Side-chain requirements for a minibinder against universal stress protein UspA

An exposed β-strand poses an awkward chemical problem. Its backbone offers hydrogen bonds to almost any partner strand, so recognition must come from side chains that suit the surrounding mixture of nonpolar and charged groups. The bacterial universal stress protein UspA presents such a site to the 78-residue minibinder examined here. All structures and binding effects described are predicted by computation, and none has been measured.

The target sequence is: MDTNKILIAADGSENAERAIDYVTDILQGAAGFHIKLLSIEHLPDRDFFADDTAWKDACVKNREKLIAFLAHGKERLTKSGIPEKQVQTDYVESCHSPLAEKPDYCSRGTSIALDILHVAKTERFKTVVIGRRGVSKAEEFMFGSVSNRIIHAGSDCTIWVVQ

The starting binder is: RRRRRRRRVTARLRIVERGGFLYLILDVLFRGTPVEIVIPAPASDPRRIAEAIAEAFDILRRAARRADDFSFRLRFER

Here is the predicted structure of the unmutated complex.
Amino acid sequence: MDTNKILIAADGSENAERAIDYVTDILQGAAGFHIKLLSIEHLPDRDFFADDTAWKDACVKNREKLIAFLAHGKERLTKSGIPEKQVQTDYVESCHSPLAEKPDYCSRGTSIALDILHVAKTERFKTVVIGRRGVSKAEEFMFGSVSNRIIHAGSDCTIWVVQ
Amino acid sequence: RRRRRRRRVTARLRIVERGGFLYLILDVLFRGTPVEIVIPAPASDPRRIAEAIAEAFDILRRAARRADDFSFRLRFER
């Protein structure tokens, strides 16, 4: 029995929400699919803040927005007919986060693509869906002009780029 | 008398070989939104290639069920 596991990169943009909508529309009736909505945390630059307190407050607000977008995305998927037990949300926190709550894996902030593919490999997702943020083509996501690590990490995954 | 707006889907399948892998690249214009889908298979593994082809056509079949007008073309690139 084949289990189709789909990892959707949800960055809080309108493109990510369109990705969710169009993938679920094409997959209509998503029986047998398990979906994880994944966000990669990005910290505001410390240098733009007067002190650590102001910076930490900005980090809290960014994380709250991230979690809210994930919750909204899950609601859209379940309203489209996907059972709630088949939809999960998660985020990868930044390795530099002052709010360090997730010790297992963190984002170094160097490549969102590598962070997404790391989760896809370790959690055995066959399909990865991304919106058109920072990626112009699925070929560039898979092959990466500057990194062989993307090729190695994503060699078994089907990649969808929704614009 | 009133015509319903037809839902159109166009799709193109391209095949690219790189680094010992065969990549089936499916470009779909679905309800005005471009979607690019890349399905990998080791170029030396006929079973995995057949599975990738089957996946590509399963996606096409699902997209076609959502369309009033469906067009498809196959393109080999070298």

The binder's third strand pairs with the target's terminal strand, with P34, E36 and V38 making backbone hydrogen bonds to target Q163, V161 and I159. Its second strand and its helix supply most of the flanking contacts. Target residues are always labelled as such, and all others belong to the binder. Each mutant is made from and compared with the template, the best design so far, which is initially the starting binder.

The first mutant combines F21R, in the second strand, with T33V, in the third. F21 rests on target S155 and T33 on target Y22. The predicted outcome is a large loss of binding. R21 finds no lasting partner, while V33 keeps the threonine's contact and V35 gains target W160. Losing the ring or the hydroxyl may be responsible, but the two cannot be separated.

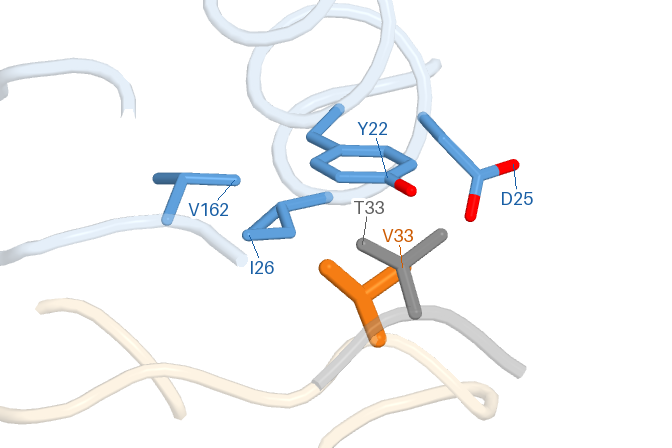
T33V near target Y22, D25, I26 and V162, with the old binder overlaid on the new pose, the old side chain gray, the new one orange and target residues blue. Only one of the repeated predictions is pictured each time, with dashes for its possible hydrogen bonds; the text goes by what most predictions agree on, which may be fewer bonds.

Y23F, R31S and I39F alter a second-strand contact with target F143, a loop salt bridge to target D25 and a third-strand contact with target T158. This sequence is predicted to bind far more loosely. No reliable pose emerges, so the lost charge and added bulk are only possible causes.

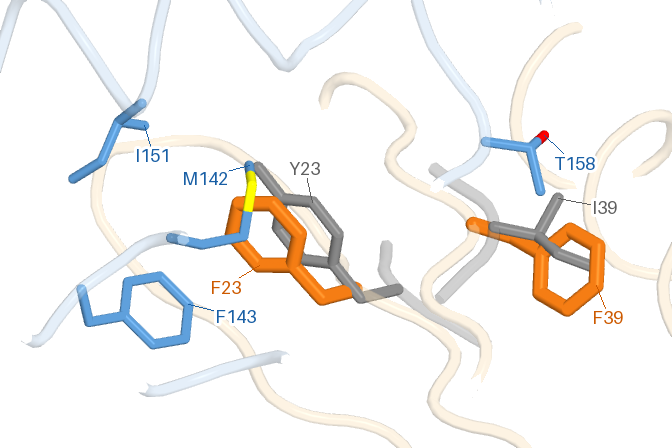
Y23F and I39F with target M142, F143, I151 and T158.

R48Y and R62W lie in the helix, where R48 pairs with target D156 and R62 grazes target I26 and L27. Carrying both, the binder forms a weaker modelled interaction than the template. W62 settles on target I26, but Y48 holds no steady contact, suggesting that the new packing does not repay the lost salt bridge.

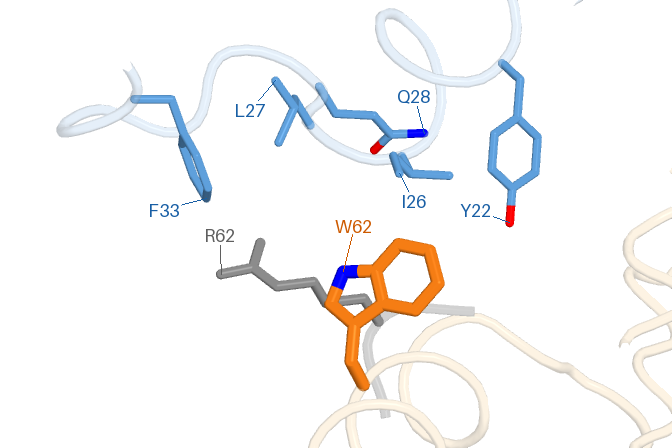
R62W with target Y22, I26, L27, Q28 and F33.

Y23H and R31H place histidines at the positions facing target F143 and D25. Should the binder carry them, its affinity is expected to fall. H23 loses steady contact and H31 only brushes target D25, while R18 and E36 release target F143 and A138, respectively. Histidine, smaller and mostly neutral, probably replaces neither original residue well.

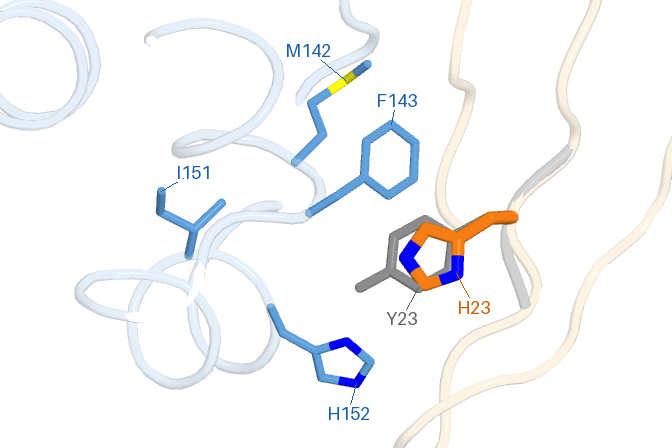
Y23H with target M142, F143, I151 and H152.

Y23E, at the contact with target F143, comes with the helix substitutions E55G and I59Q. E55 forms a salt bridge to target K126 and a hydrogen bond to target T158, and I59 lies against target W160. The mutant is predicted to associate much less readily, and its placement is uncertain. Plausibly, polar groups suit the aromatic patches poorly, while glycine removes a charge pair and loosens the helix.

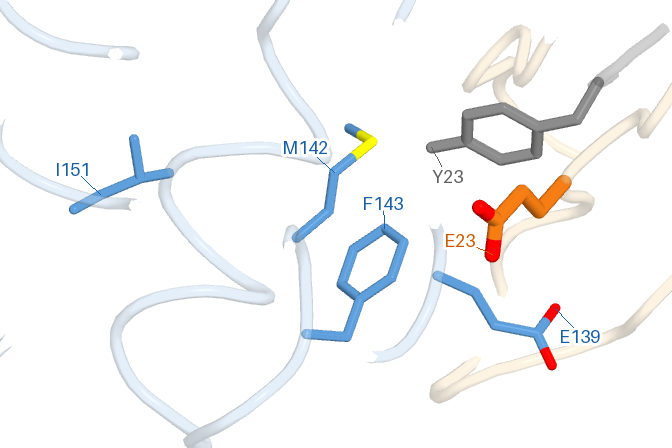
Y23E with target E139, M142, F143 and I151.

Y23F and I37V trim a hydroxyl from the ring on target F143 and a carbon from the third-strand residue on target W160. In the prediction, this variant performs far worse than the template. It has no dependable pose, leaving the large effect of such small changes unexplained.

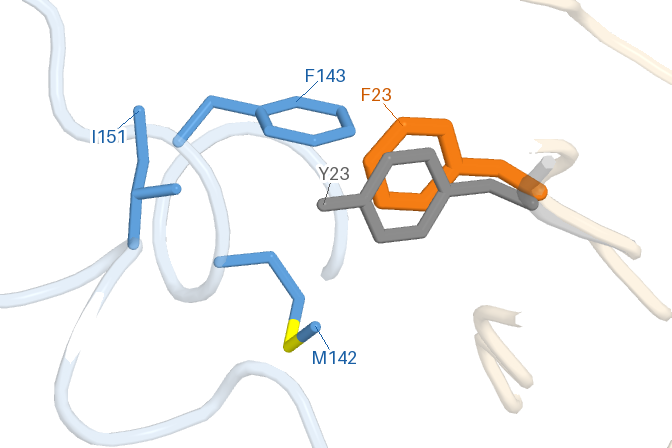
Y23F, overlaid on the template's pose, with target M142, F143 and I151.

P34S, V35K and P40Y run along the pairing strand, where P34 meets target Q163, V35 meets target V162, and P40 meets target S155 and C157. The computed outcome is a large loss of binding. The complex cannot be modelled with confidence, though a charge beside valine and the removal of two rigid prolines could each disturb the pairing.

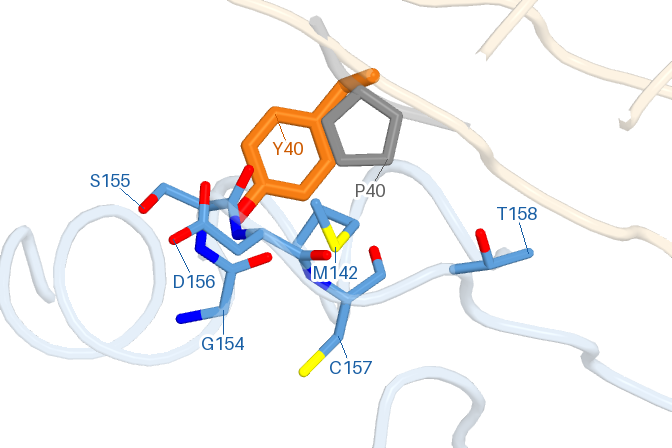
P40Y, overlaid on the template's pose, with target S155, D156, C157 and T158.

Y23W enlarges the ring on target F143, and R66V replaces a helix residue that skims target D25 and Q28. The sequence is predicted to bind more loosely. W23 reaches target M142, F143 and S155, and V66 just touches target Q28. However, the binder shifts, parting R48 from target D156 and ending the packing of E36 on target A138. The larger ring may fit only at other contacts' expense.

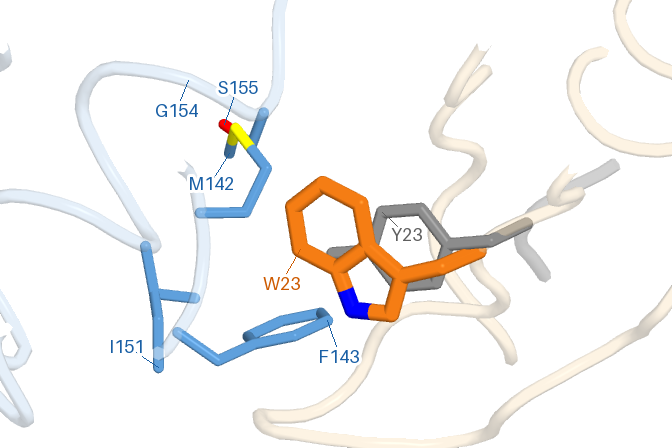
Y23W with target M142, F143, I151 and S155.

F30Y and E36P affect neighbouring strands. F30 covers target Y22, D25 and I26, while E36, besides pairing with target V161, lies against target K137 and A138 and hydrogen bonds to the latter's backbone. With both substitutions, the modelled interaction is much weaker, and no credible pose results. Proline lacks an amide hydrogen, so interrupted strand pairing is a reasonable inference.

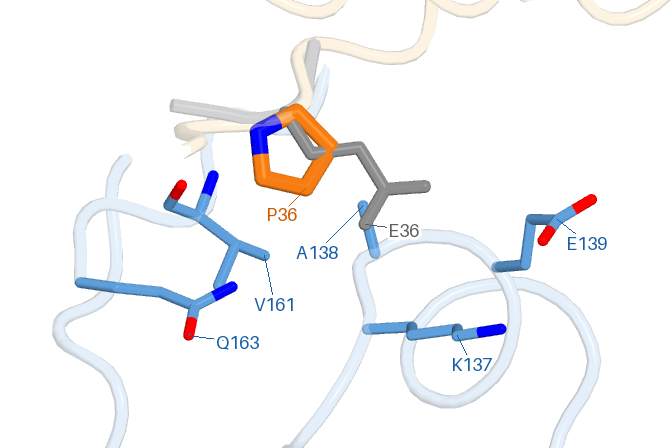
E36P, overlaid on the template's pose, with target K137, A138 and V161.

F21H, Y23F and E36Y change residues that touch target S155, F143 and A138, respectively. With these in place, affinity is expected to fall. H21 moves to target H152, and F23 touches target F143 and I151. Y36 keeps the strand pairing but turns toward target V135 and Q163, hydrogen bonding to the latter. R62 gains target F33, yet V38 and E55 lose their packing on target A138 and T158, which perhaps outweighs the additions.

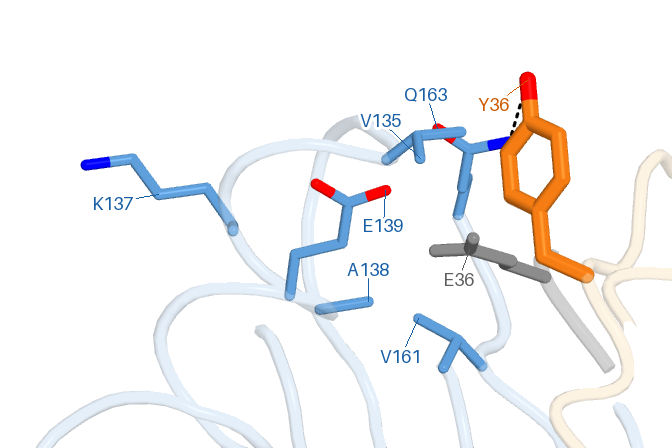
E36Y with target V135, A138, V161 and Q163.

R14A shortens a first-strand residue in marginal contact with target E139, and F21S removes the ring from target S155. The mutant is computed to associate far less readily. Without a trustworthy pose, contacts cannot explain why.

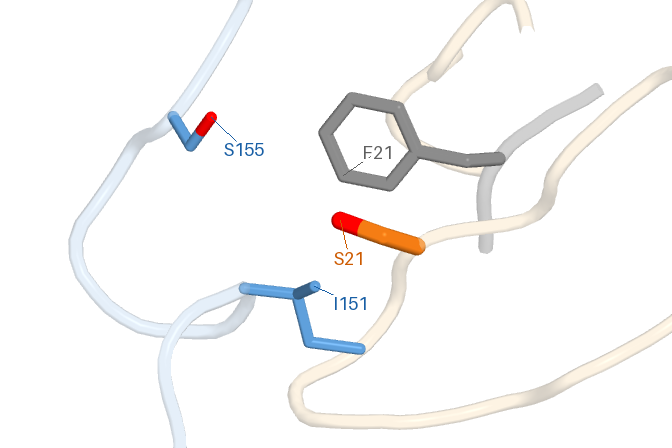
F21S with target I151 and S155.

F21S is next combined with I39T, at the positions resting on target S155 and T158. This variant is predicted to perform worse than the template. S21 has no stable partner, and although T39 hydrogen bonds to target T158, E55 stops packing there. One polar bond seems poor compensation for the lost nonpolar surface.

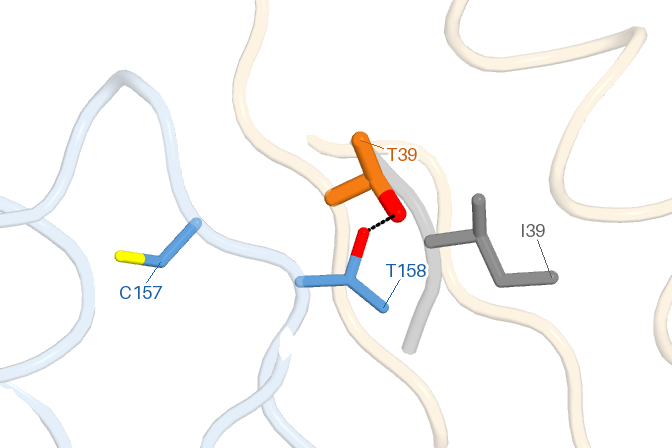
I39T with target C157 and T158.

F30M replaces the ring on target Y22, D25 and I26, and E36L replaces the acid beside target K137 and A138. The predicted outcome is a gain in binding, and this mutant becomes the template. M30 keeps the ring's partners, and R62 now lies against target I26. L36 gives up the hydrogen bond to target A138 and the contact with target K137, but retains packing on target A138 and the strand pairing. Flexible methionine may fit the target helix better, or leucine may be easier to bury than a charge.

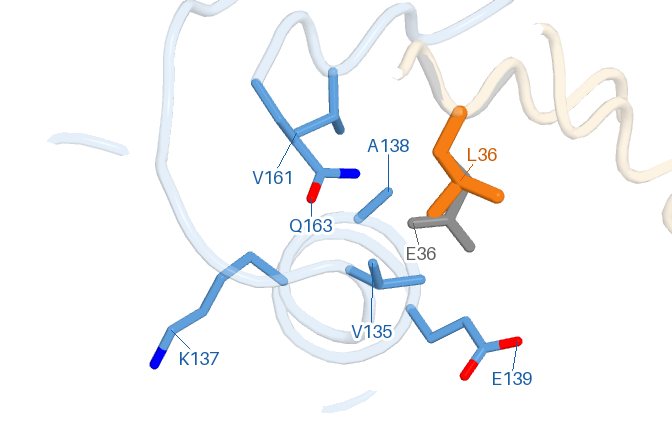
E36L with target V135, K137, A138 and V161.

V28L lengthens a second-strand residue that scarcely reaches target Y22, while V35A shortens one lying on target Y22 and V162. The sequence is predicted to bind more tightly, and both substitutions are carried forward. L28 packs against target Y22 and makes a backbone hydrogen bond to it, while A35 keeps both partners. The changes may be complementary, redistributing bulk around the tyrosine.

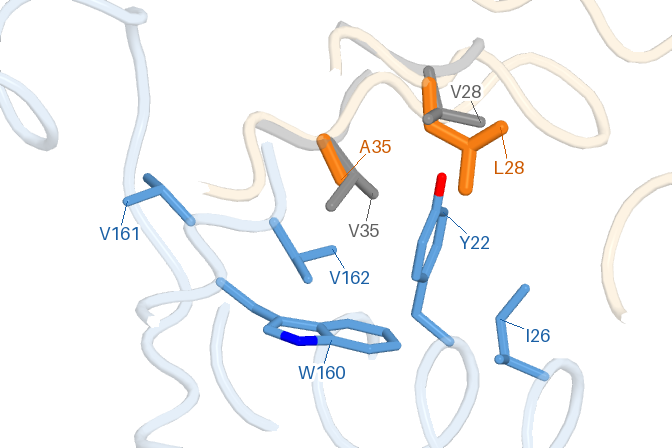
V28L and V35A with target Y22, I26, W160 and V162.

L28I and I59L exchange isomers at the contacts with target Y22 and W160. Carrying them, the binder forms a modelled interaction that roughly matches that of the template, which is retained. I28 keeps the hydrogen bond but loses the packing, L59 stays on target W160, and R66 gains a hydrogen bond to the backbone of target D25. These small differences may cancel.

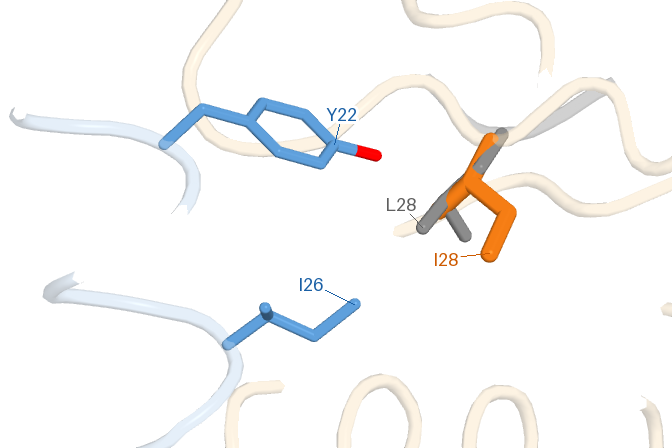
L28I with target Y22 and I26.

F21R, R62Y and R66Q replace the ring on target S155 and two helix arginines, of which R62 now touches target I26 and R66 pairs with target D25. Should the binder carry all three, its affinity is expected to rise, and they enter the template. R21 lies against target S155, hydrogen bonds to its backbone and forms a salt bridge with target D156. Y62 covers target A30 and F33, while Q66 meets target D25 and I26 and hydrogen bonds to the backbone of target Q28. Both flanks probably contribute. Since F21R also appears in a large predicted loss alongside T33V, any benefit from it seems to depend on context.

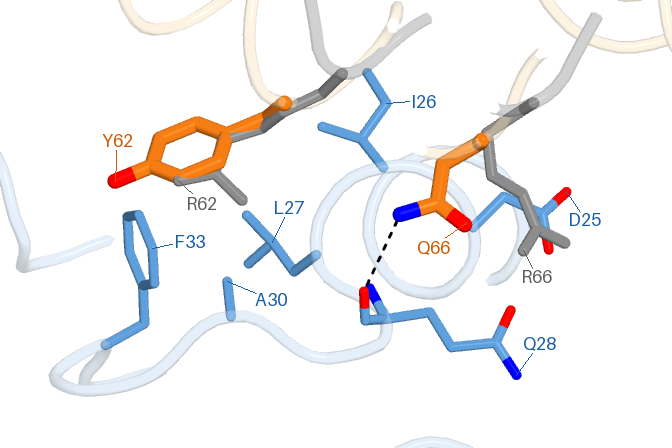
R62Y and R66Q with target D25, I26, Q28, A30 and F33.

The best design overall carries F21R, V28L, F30M, V35A, E36L, R62Y and R66Q. It has a confidently modelled interface and is predicted to bind far better than the starting binder.

Its sequence is: RRRRRRRRVTARLRIVERGGRLYLILDLLMRGTPALIVIPAPASDPRRIAEAIAEAFDILRYAARQADDFSFRLRFER

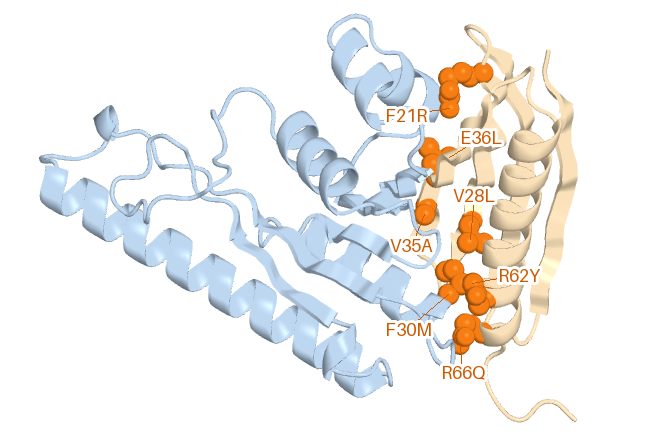
The whole final complex, with the target pale blue, the binder pale orange and side chains that differ from the start as orange spheres.

The predictions favor an unbroken strand pairing through binder positions 34, 36 and 38, surrounded by nonpolar side chains of moderate size. L28, M30 and the small A35 gather around target Y22, L36 meets target A138, I37 and I59 cover target W160, and I39 rests on target T158. Tyrosine is favored at position 23, beside target M142 and F143, and suits position 62, beside target F33. At the rim, the best design pairs R14, R21, R31 and E55 with target E139, D156, D25 and K126, and Q66 supplies a neutral hydrogen bond.

The predictions disfavor proline at 36, lysine at 35, serine at 21, replacement of Y23, smaller or polar residues against target W160, and removal of salt bridges without compensating contacts. Because every mutant carries several substitutions, these preferences remain inferences from combinations.